User: What is the target in this pair?

Target: MARRKTRTLTELELEIMHVVWREGEATVEVIRRALEKSSKPLALPSVRTMLGILQDKNYVTRRPVGRGYAYRAVVSQDQAQKSIVKDVVDRAFEGSALDLVTALIGGKMVSKKDMDRVKQLIGEHETIDRQKKREARK

Starting nanobody: QVQLQESGGGLVQAGGSLRLSCAASGSLSDDAFMTWYRQAPGKQREWVATMLGSGDLYYASSVEGRFTLSRDNAKNTVYLQMNSLKPEDTAVYYCNLIQDRAEYWGQGTQVTVSS

Reply: It is a CopY family transcriptional regulator from an Omnitrophica bacterium, possibly just one domain. Its site comprises helical residues Leu12, Glu13, Pro45, Ser46, Thr49, Met50, Ile53 and Asp56, and loop residues Arg3, Lys5, Thr10, Leu42 and Ala43. Numbering is sequential along each chain, not an antibody scheme, and all mutations are in the binder. Every structure and binding effect here is computed, not measured.

User: The first trial is Tyr58→Phe/Glu103→Thr, in CDR2 and CDR3. The starting design has no reliable pose, so neither residue has known contacts. Which way does predicted binding move?

Reply: Downward. The variant, short of a hydroxyl and a negative charge, has no reliable pose either, so contacts cannot explain the drop. The starting design remains the current lead.

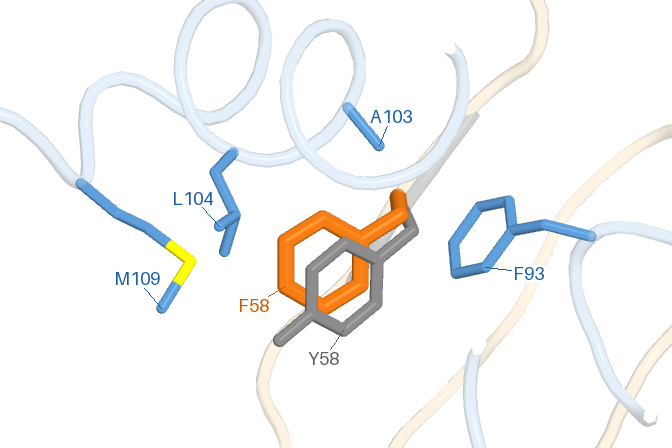
Tyr58→Phe is overlaid near target Phe93, Ala103, Leu104 and Met109, with the old side chain gray, the new one orange and target residues blue. Throughout, dashed lines are the polar contacts of just the one model drawn; the text follows the consensus of the predictions, so the two can differ.

User: Does Thr50→Val/Leu52→Val, at two CDR2 positions also without known contacts, leave predicted affinity intact?

Reply: No, it rises sharply, and a credible pose appears. Val50 packs against target Thr49 and Ile53, while Val52 grazes target Leu12. Compact nonpolar side chains may suit this largely hydrophobic surface, though the two effects cannot be separated. Both mutations carry forward as the current lead.

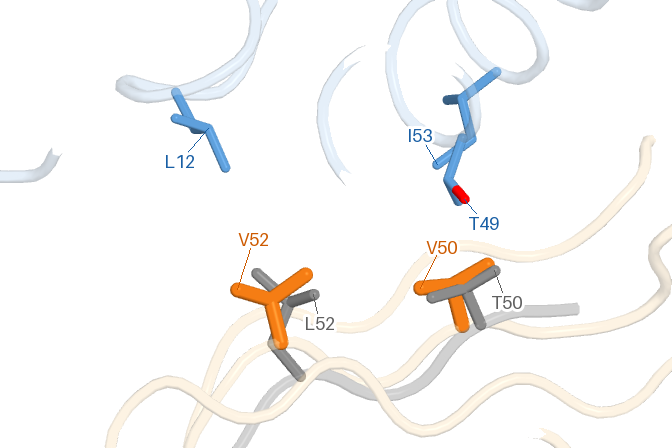
Thr50→Val/Leu52→Val is shown with target Leu12, Thr49 and Ile53.

User: In CDR2, Val52 grazes target Leu12 and Tyr59 grazes target Asp56. Should Val52→Lys/Tyr59→Arg bind worse than the current lead?

Reply: Yes, far worse by prediction, with no dependable pose. A charged lysine beside the target's leucine is a plausible cause, but the arginine may contribute too.

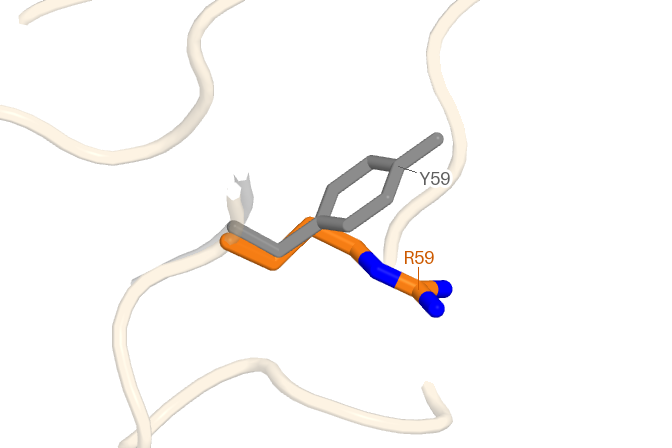
Tyr59→Arg is shown, with no target residue near enough to draw.

User: Thr35 in CDR1 brushes target Thr49. Tyr58 hydrogen-bonds to target Thr10 and packs against Thr10, Glu13, Met50 and Ile53. Where does Thr35→Arg/Tyr58→Val take modelled binding?

Reply: Steeply downward, and the pose becomes uncertain. Valine has neither tyrosine's reach nor its hydroxyl, and arginine may crowd a space that held a threonine. Neither mutation is kept.

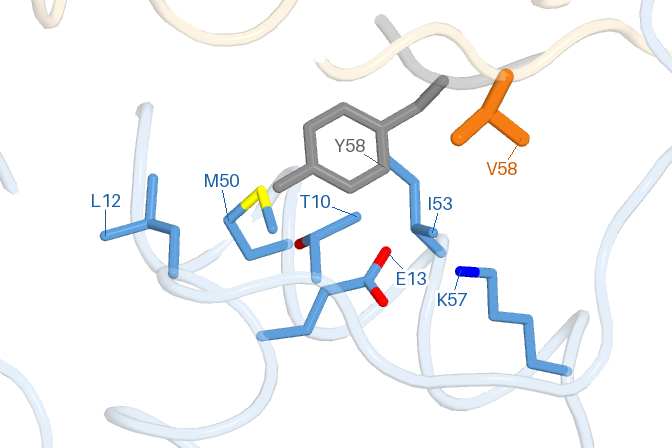
Tyr58→Val is shown with target Thr10, Leu12, Glu13, Met50, Ile53 and Lys57.

User: Val50 lies against target Thr49 and Ile53, and Tyr59 just reaches target Asp56. Is computed affinity unchanged by Val50→Thr/Tyr59→Val?

Reply: No, it increases. The pose shifts, the restored Thr50 packs against target Ile53, and Val59 makes no lasting contact. These contacts do not explain the gain, but valine at 50 is evidently dispensable. This becomes the current lead, with Thr50, Val52 and Val59.

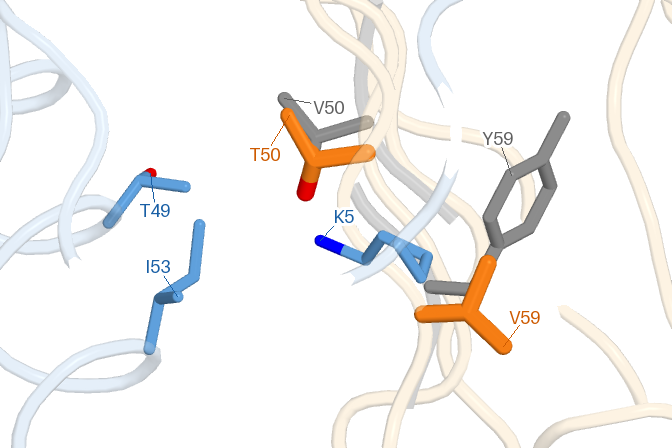
Val50→Thr/Tyr59→Val is shown with target Lys5, Thr49 and Ile53.

User: Neither Leu28 in CDR1 nor Ala102 in CDR3 touches the target steadily. Should Leu28→Ile/Ala102→Arg weaken binding?

Reply: No, the prediction is about the same. The new residues make no steady contact either, which probably explains why even an added charge is tolerated. The current lead stays.

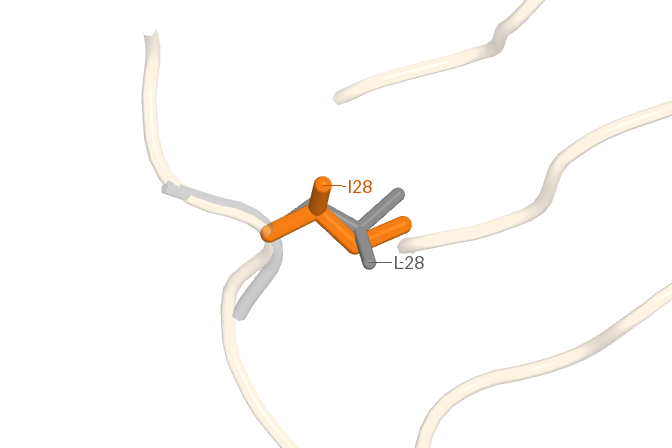
Leu28→Ile is shown, with no target residue within drawing range.

User: Phe33 in CDR1 packs against target Leu42, Ser46, Thr49 and Met50, and Ile98 in CDR3 against target Pro45. In what direction, if any, does Phe33→Pro/Ile98→Asn move predicted binding?

Reply: Far downward, leaving no trustworthy pose. Proline removes a broad aromatic surface and constrains the backbone, while asparagine puts a polar amide where nonpolar side chains met. Either could be responsible.

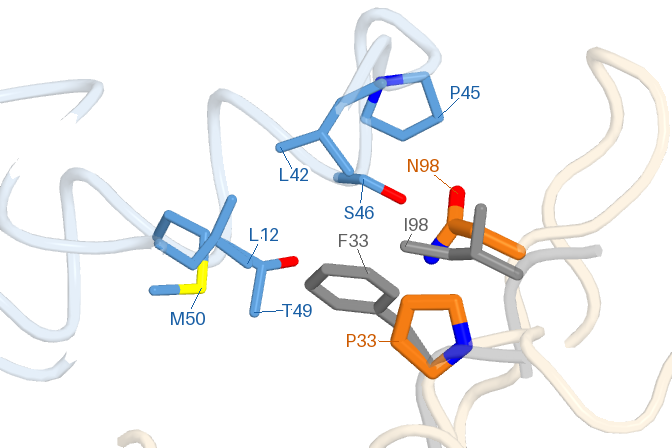
Phe33→Pro/Ile98→Asn is laid onto the earlier pose beside target Leu12, Leu42, Pro45, Ser46, Thr49 and Met50.

User: In CDR3, Ile98 rests on target Pro45 and Arg101 skims target Ala43. Does Ile98→Val/Arg101→Met preserve expected affinity?

Reply: Yes, roughly. Val98 lightly touches target Ala43, Pro45 and Ser46, and Met101 packs against Ala43. Elsewhere, binder Phe33 gains packing with target Leu12, and binder Tyr37 and Ser61 gain hydrogen bonds to target Thr49 and Asp56, respectively. These may offset looser packing at 98, but with no clear net gain the current lead is retained.

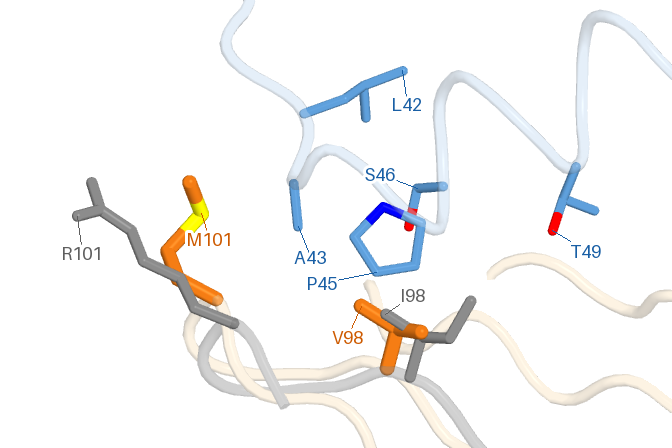
Ile98→Val/Arg101→Met is shown with target Leu42, Ala43, Pro45, Ser46 and Thr49.

User: Tyr58 bonds to target Thr10 and lies across Glu13, Met50 and Ile53, while Ile98 covers target Pro45. Should Tyr58→His/Ile98→Thr bind less well?

Reply: Yes, much less well in the prediction, and no convincing pose remains. Both replacements are smaller and more polar, so they probably cover these surfaces poorly.

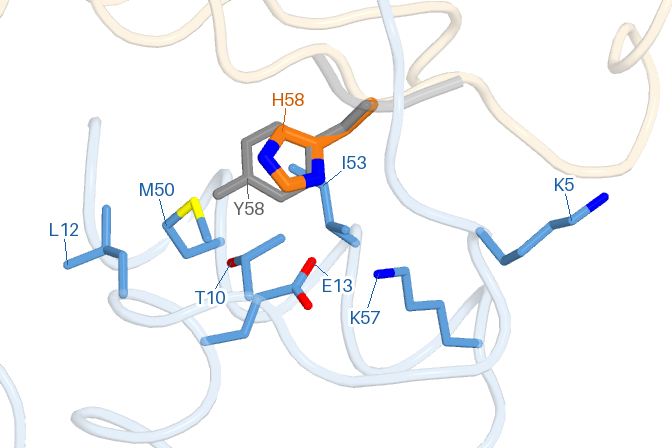
Tyr58→His is shown with target Lys5, Thr10, Leu12, Glu13, Met50, Ile53 and Lys57.

User: Phe33 and Tyr58 both pack against target Met50, and Tyr58 bonds to target Thr10. Which way does computed binding go with Phe33→Gln/Tyr58→Phe?

Reply: Sharply down, without a reliable pose. The ring at 33 and the hydroxyl at 58 disappear together, so their shares in the loss are unclear.

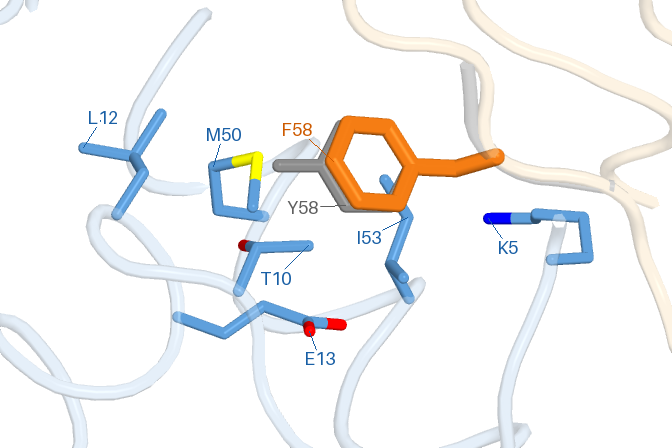
Tyr58→Phe is laid onto the earlier pose beside target Lys5, Thr10, Leu12, Glu13, Met50 and Ile53.

User: Binder Leu57 in CDR2 brushes target Arg3 and Lys5, next to Tyr58 on the target's Thr10 patch. Does predicted affinity hold with Leu57→Ile/Tyr58→Lys?

Reply: No, it drops heavily. In a different pose, Ile57 has no steady contact, and Lys58 packs against target Asp56 and forms a salt bridge with it. That charge pair apparently cannot replace the tyrosine's broad fit.

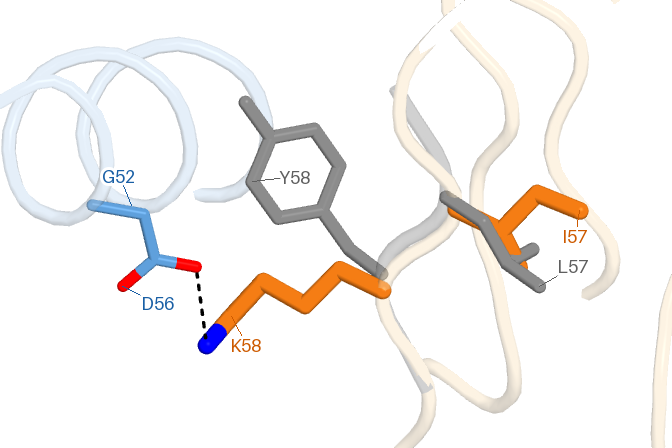
Leu57→Ile/Tyr58→Lys is shown with target Gly52 and Asp56, the old binder laid onto the new pose.

User: From those same contacts, should Leu57→Glu/Tyr58→Ser bind worse than the current lead?

Reply: Yes, it is predicted to be far worse. The pose shifts, and Glu57 finds no stable partner despite the target's nearby Arg3 and Lys5. Ser58 hydrogen-bonds to target Glu13 and packs against Ile53, suggesting that a hydroxyl without the ring is insufficient.

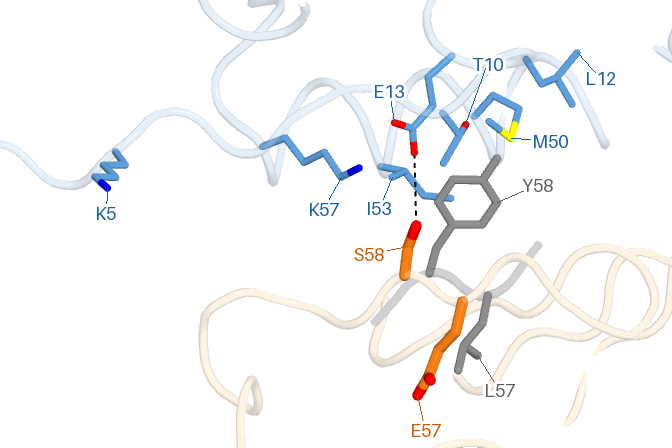
Leu57→Glu/Tyr58→Ser is shown with target Lys5, Thr10, Leu12, Glu13, Met50, Ile53 and Lys57.

User: Again replacing lightly touching Leu57 and well-packed Tyr58, where does Leu57→Gln/Tyr58→Gln send modelled binding?

Reply: A long way down. The binder sits differently, with Gln57 making no lasting contact and Gln58 packing against target Ile53 and Asp56 and hydrogen-bonding to Asp56. As with lysine, a flexible polar side chain seems a poor substitute for the ring.

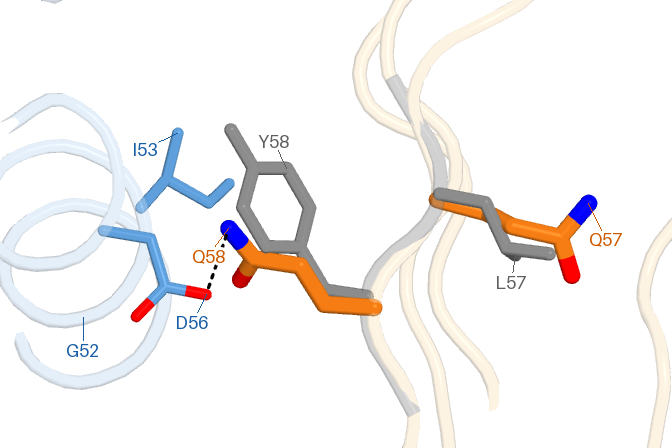
Leu57→Gln/Tyr58→Gln is shown with target Gly52, Ile53 and Asp56, the old binder laid onto the new pose.

User: Phe33 covers target Leu42, Ser46, Thr49 and Met50, whereas Val59 has no steady contact. Does Phe33→Met/Val59→Tyr leave expected affinity intact?

Reply: No, it falls greatly, and the pose is no longer credible. An earlier lead held a pose with Tyr59, so methionine is the likelier cause. Hydrophobicity at 33 may not be enough without a flat, rigid shape.

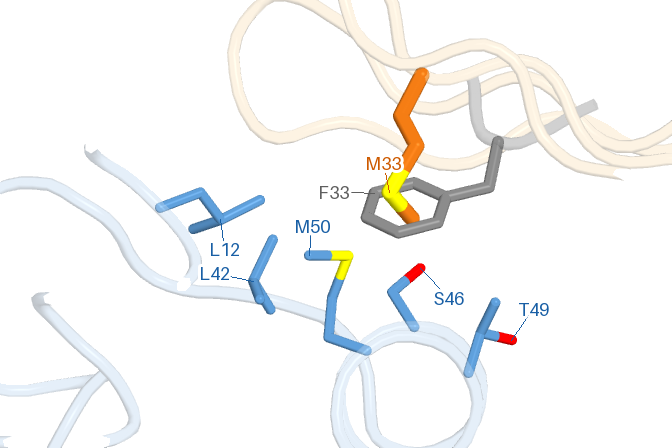
Phe33→Met is shown with target Leu12, Leu42, Ser46, Thr49 and Met50.

User: With Tyr58 bonded to target Thr10 and Val59 free of steady contacts, should Tyr58→Phe/Val59→Ile weaken binding?

Reply: Yes, predicted binding is weaker, though the loss is not drastic. In a shifted pose, Phe58 still packs against target Thr10, Glu13, Met50 and Ile53 but lacks the hydrogen bond, and Ile59 grazes target Asp56. The ring seems to preserve the fit and the hydroxyl to add to it, although Ile59 may also matter.

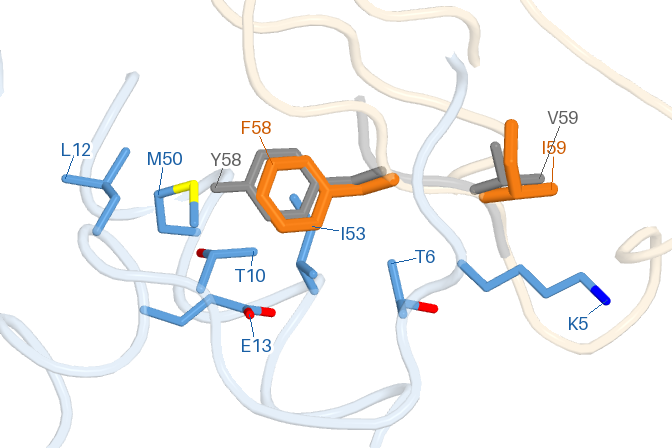
Tyr58→Phe/Val59→Ile is shown with target Lys5, Thr6, Thr10, Leu12, Glu13, Met50 and Ile53.

User: Phe33 reaches from target Leu42 to Met50, and Tyr58 from target Thr10 to Ile53. How does Phe33→Leu/Tyr58→Trp move computed binding?

Reply: Strongly downward. In a different pose, Leu33 packs only against target Met50, and Trp58 against target Ile53 and Lys57. Leucine may be too small, tryptophan too bulky, or both.

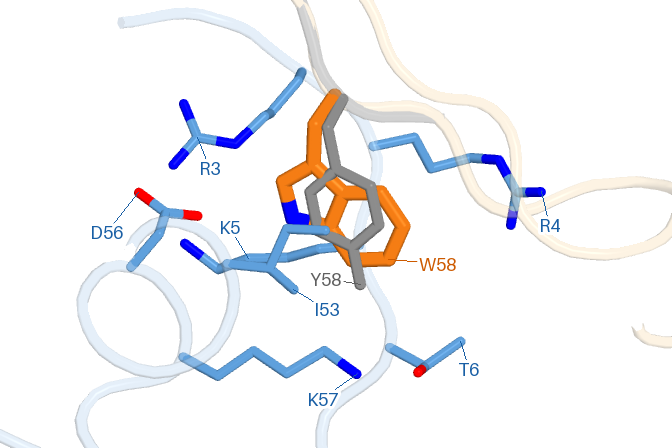
Tyr58→Trp is shown with target Arg3, Arg4, Lys5, Thr6, Ile53, Asp56 and Lys57, the old binder laid onto the new pose.

User: Tyr58 spans the target's Thr10 patch, and Ile98 sits on target Pro45. Is predicted affinity maintained with Tyr58→Asn/Ile98→Val?

Reply: No, it drops steeply. The pose shifts, Asn58 packs only against target Ile53, and Val98 skims target Ala43, Pro45 and Ser46. Val98 was tolerated alongside Met101, so losing the tyrosine probably does most of the damage.

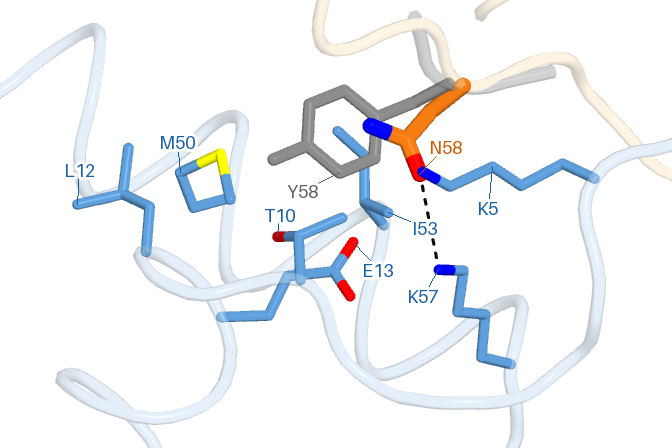
Tyr58→Asn is shown with target Lys5, Thr10, Leu12, Glu13, Met50, Ile53 and Lys57.

User: Phe33 lies on target Leu42, Ser46, Thr49 and Met50, and Val59 has no steady partner. Should Phe33→Tyr/Val59→Tyr bind worse?

Reply: Yes, the prediction is worse. In a different pose, Tyr33 hydrogen-bonds to target Thr10 and Glu13 and packs against those, Met50 and Ile53, while Tyr59 makes no steady contact. Tyr33 thus takes the patch Tyr58 held, hinting that this surface suits tyrosine, but the rearrangement does not pay off. The current lead stands.

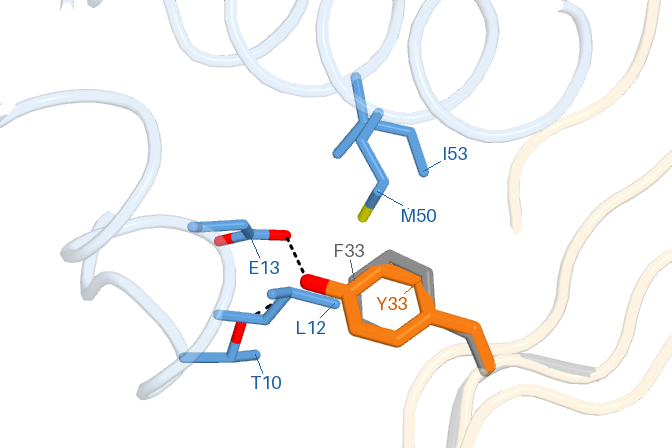
Phe33→Tyr is shown with target Thr10, Leu12, Glu13, Met50 and Ile53, the old binder laid onto the new pose.

User: Which design is best overall?

Reply: The lead from the fifth trial, which differs from the start by Leu52→Val/Tyr59→Val. It is predicted to bind far better than the start, with moderate confidence in its interface.

Final sequence: QVQLQESGGGLVQAGGSLRLSCAASGSLSDDAFMTWYRQAPGKQREWVATMVGSGDLYVASSVEGRFTLSRDNAKNTVYLQMNSLKPEDTAVYYCNLIQDRAEYWGQGTQVTVSS

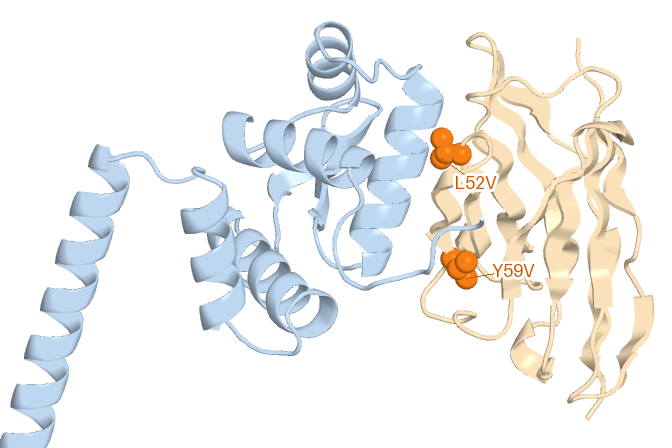
The final complex has the target in pale blue, the binder in pale orange and side chains that differ from the start as orange spheres.

User: What does this target want from a binder?

Reply: The predictions favor two aromatic anchors: Phe33 against target Leu42, Ser46, Thr49 and Met50, and Tyr58 against target Thr10, Glu13, Met50 and Ile53, hydrogen-bonded to Thr10. Every variant replacing either fares worse, though always with a second mutation present.

Around them, binder Thr50 packs against target Ile53, and framework Trp47 against Ile53 and Asp56, while the binder's Ser61 backbone hydrogen-bonds to Asp56. Binder Ile98 and Glu103 pack against target Pro45, with a branched nonpolar side chain preferred at 98. Valines at binder positions 52 and 59 accompany the gains, although direct contacts explain little of that, and positions 28, 101 and 102 appear tolerant.

The predictions argue against positive charges at 35 or 52, polar residues at 98 and, above all, trading either anchor's fitted ring for an isolated hydrogen bond or salt bridge.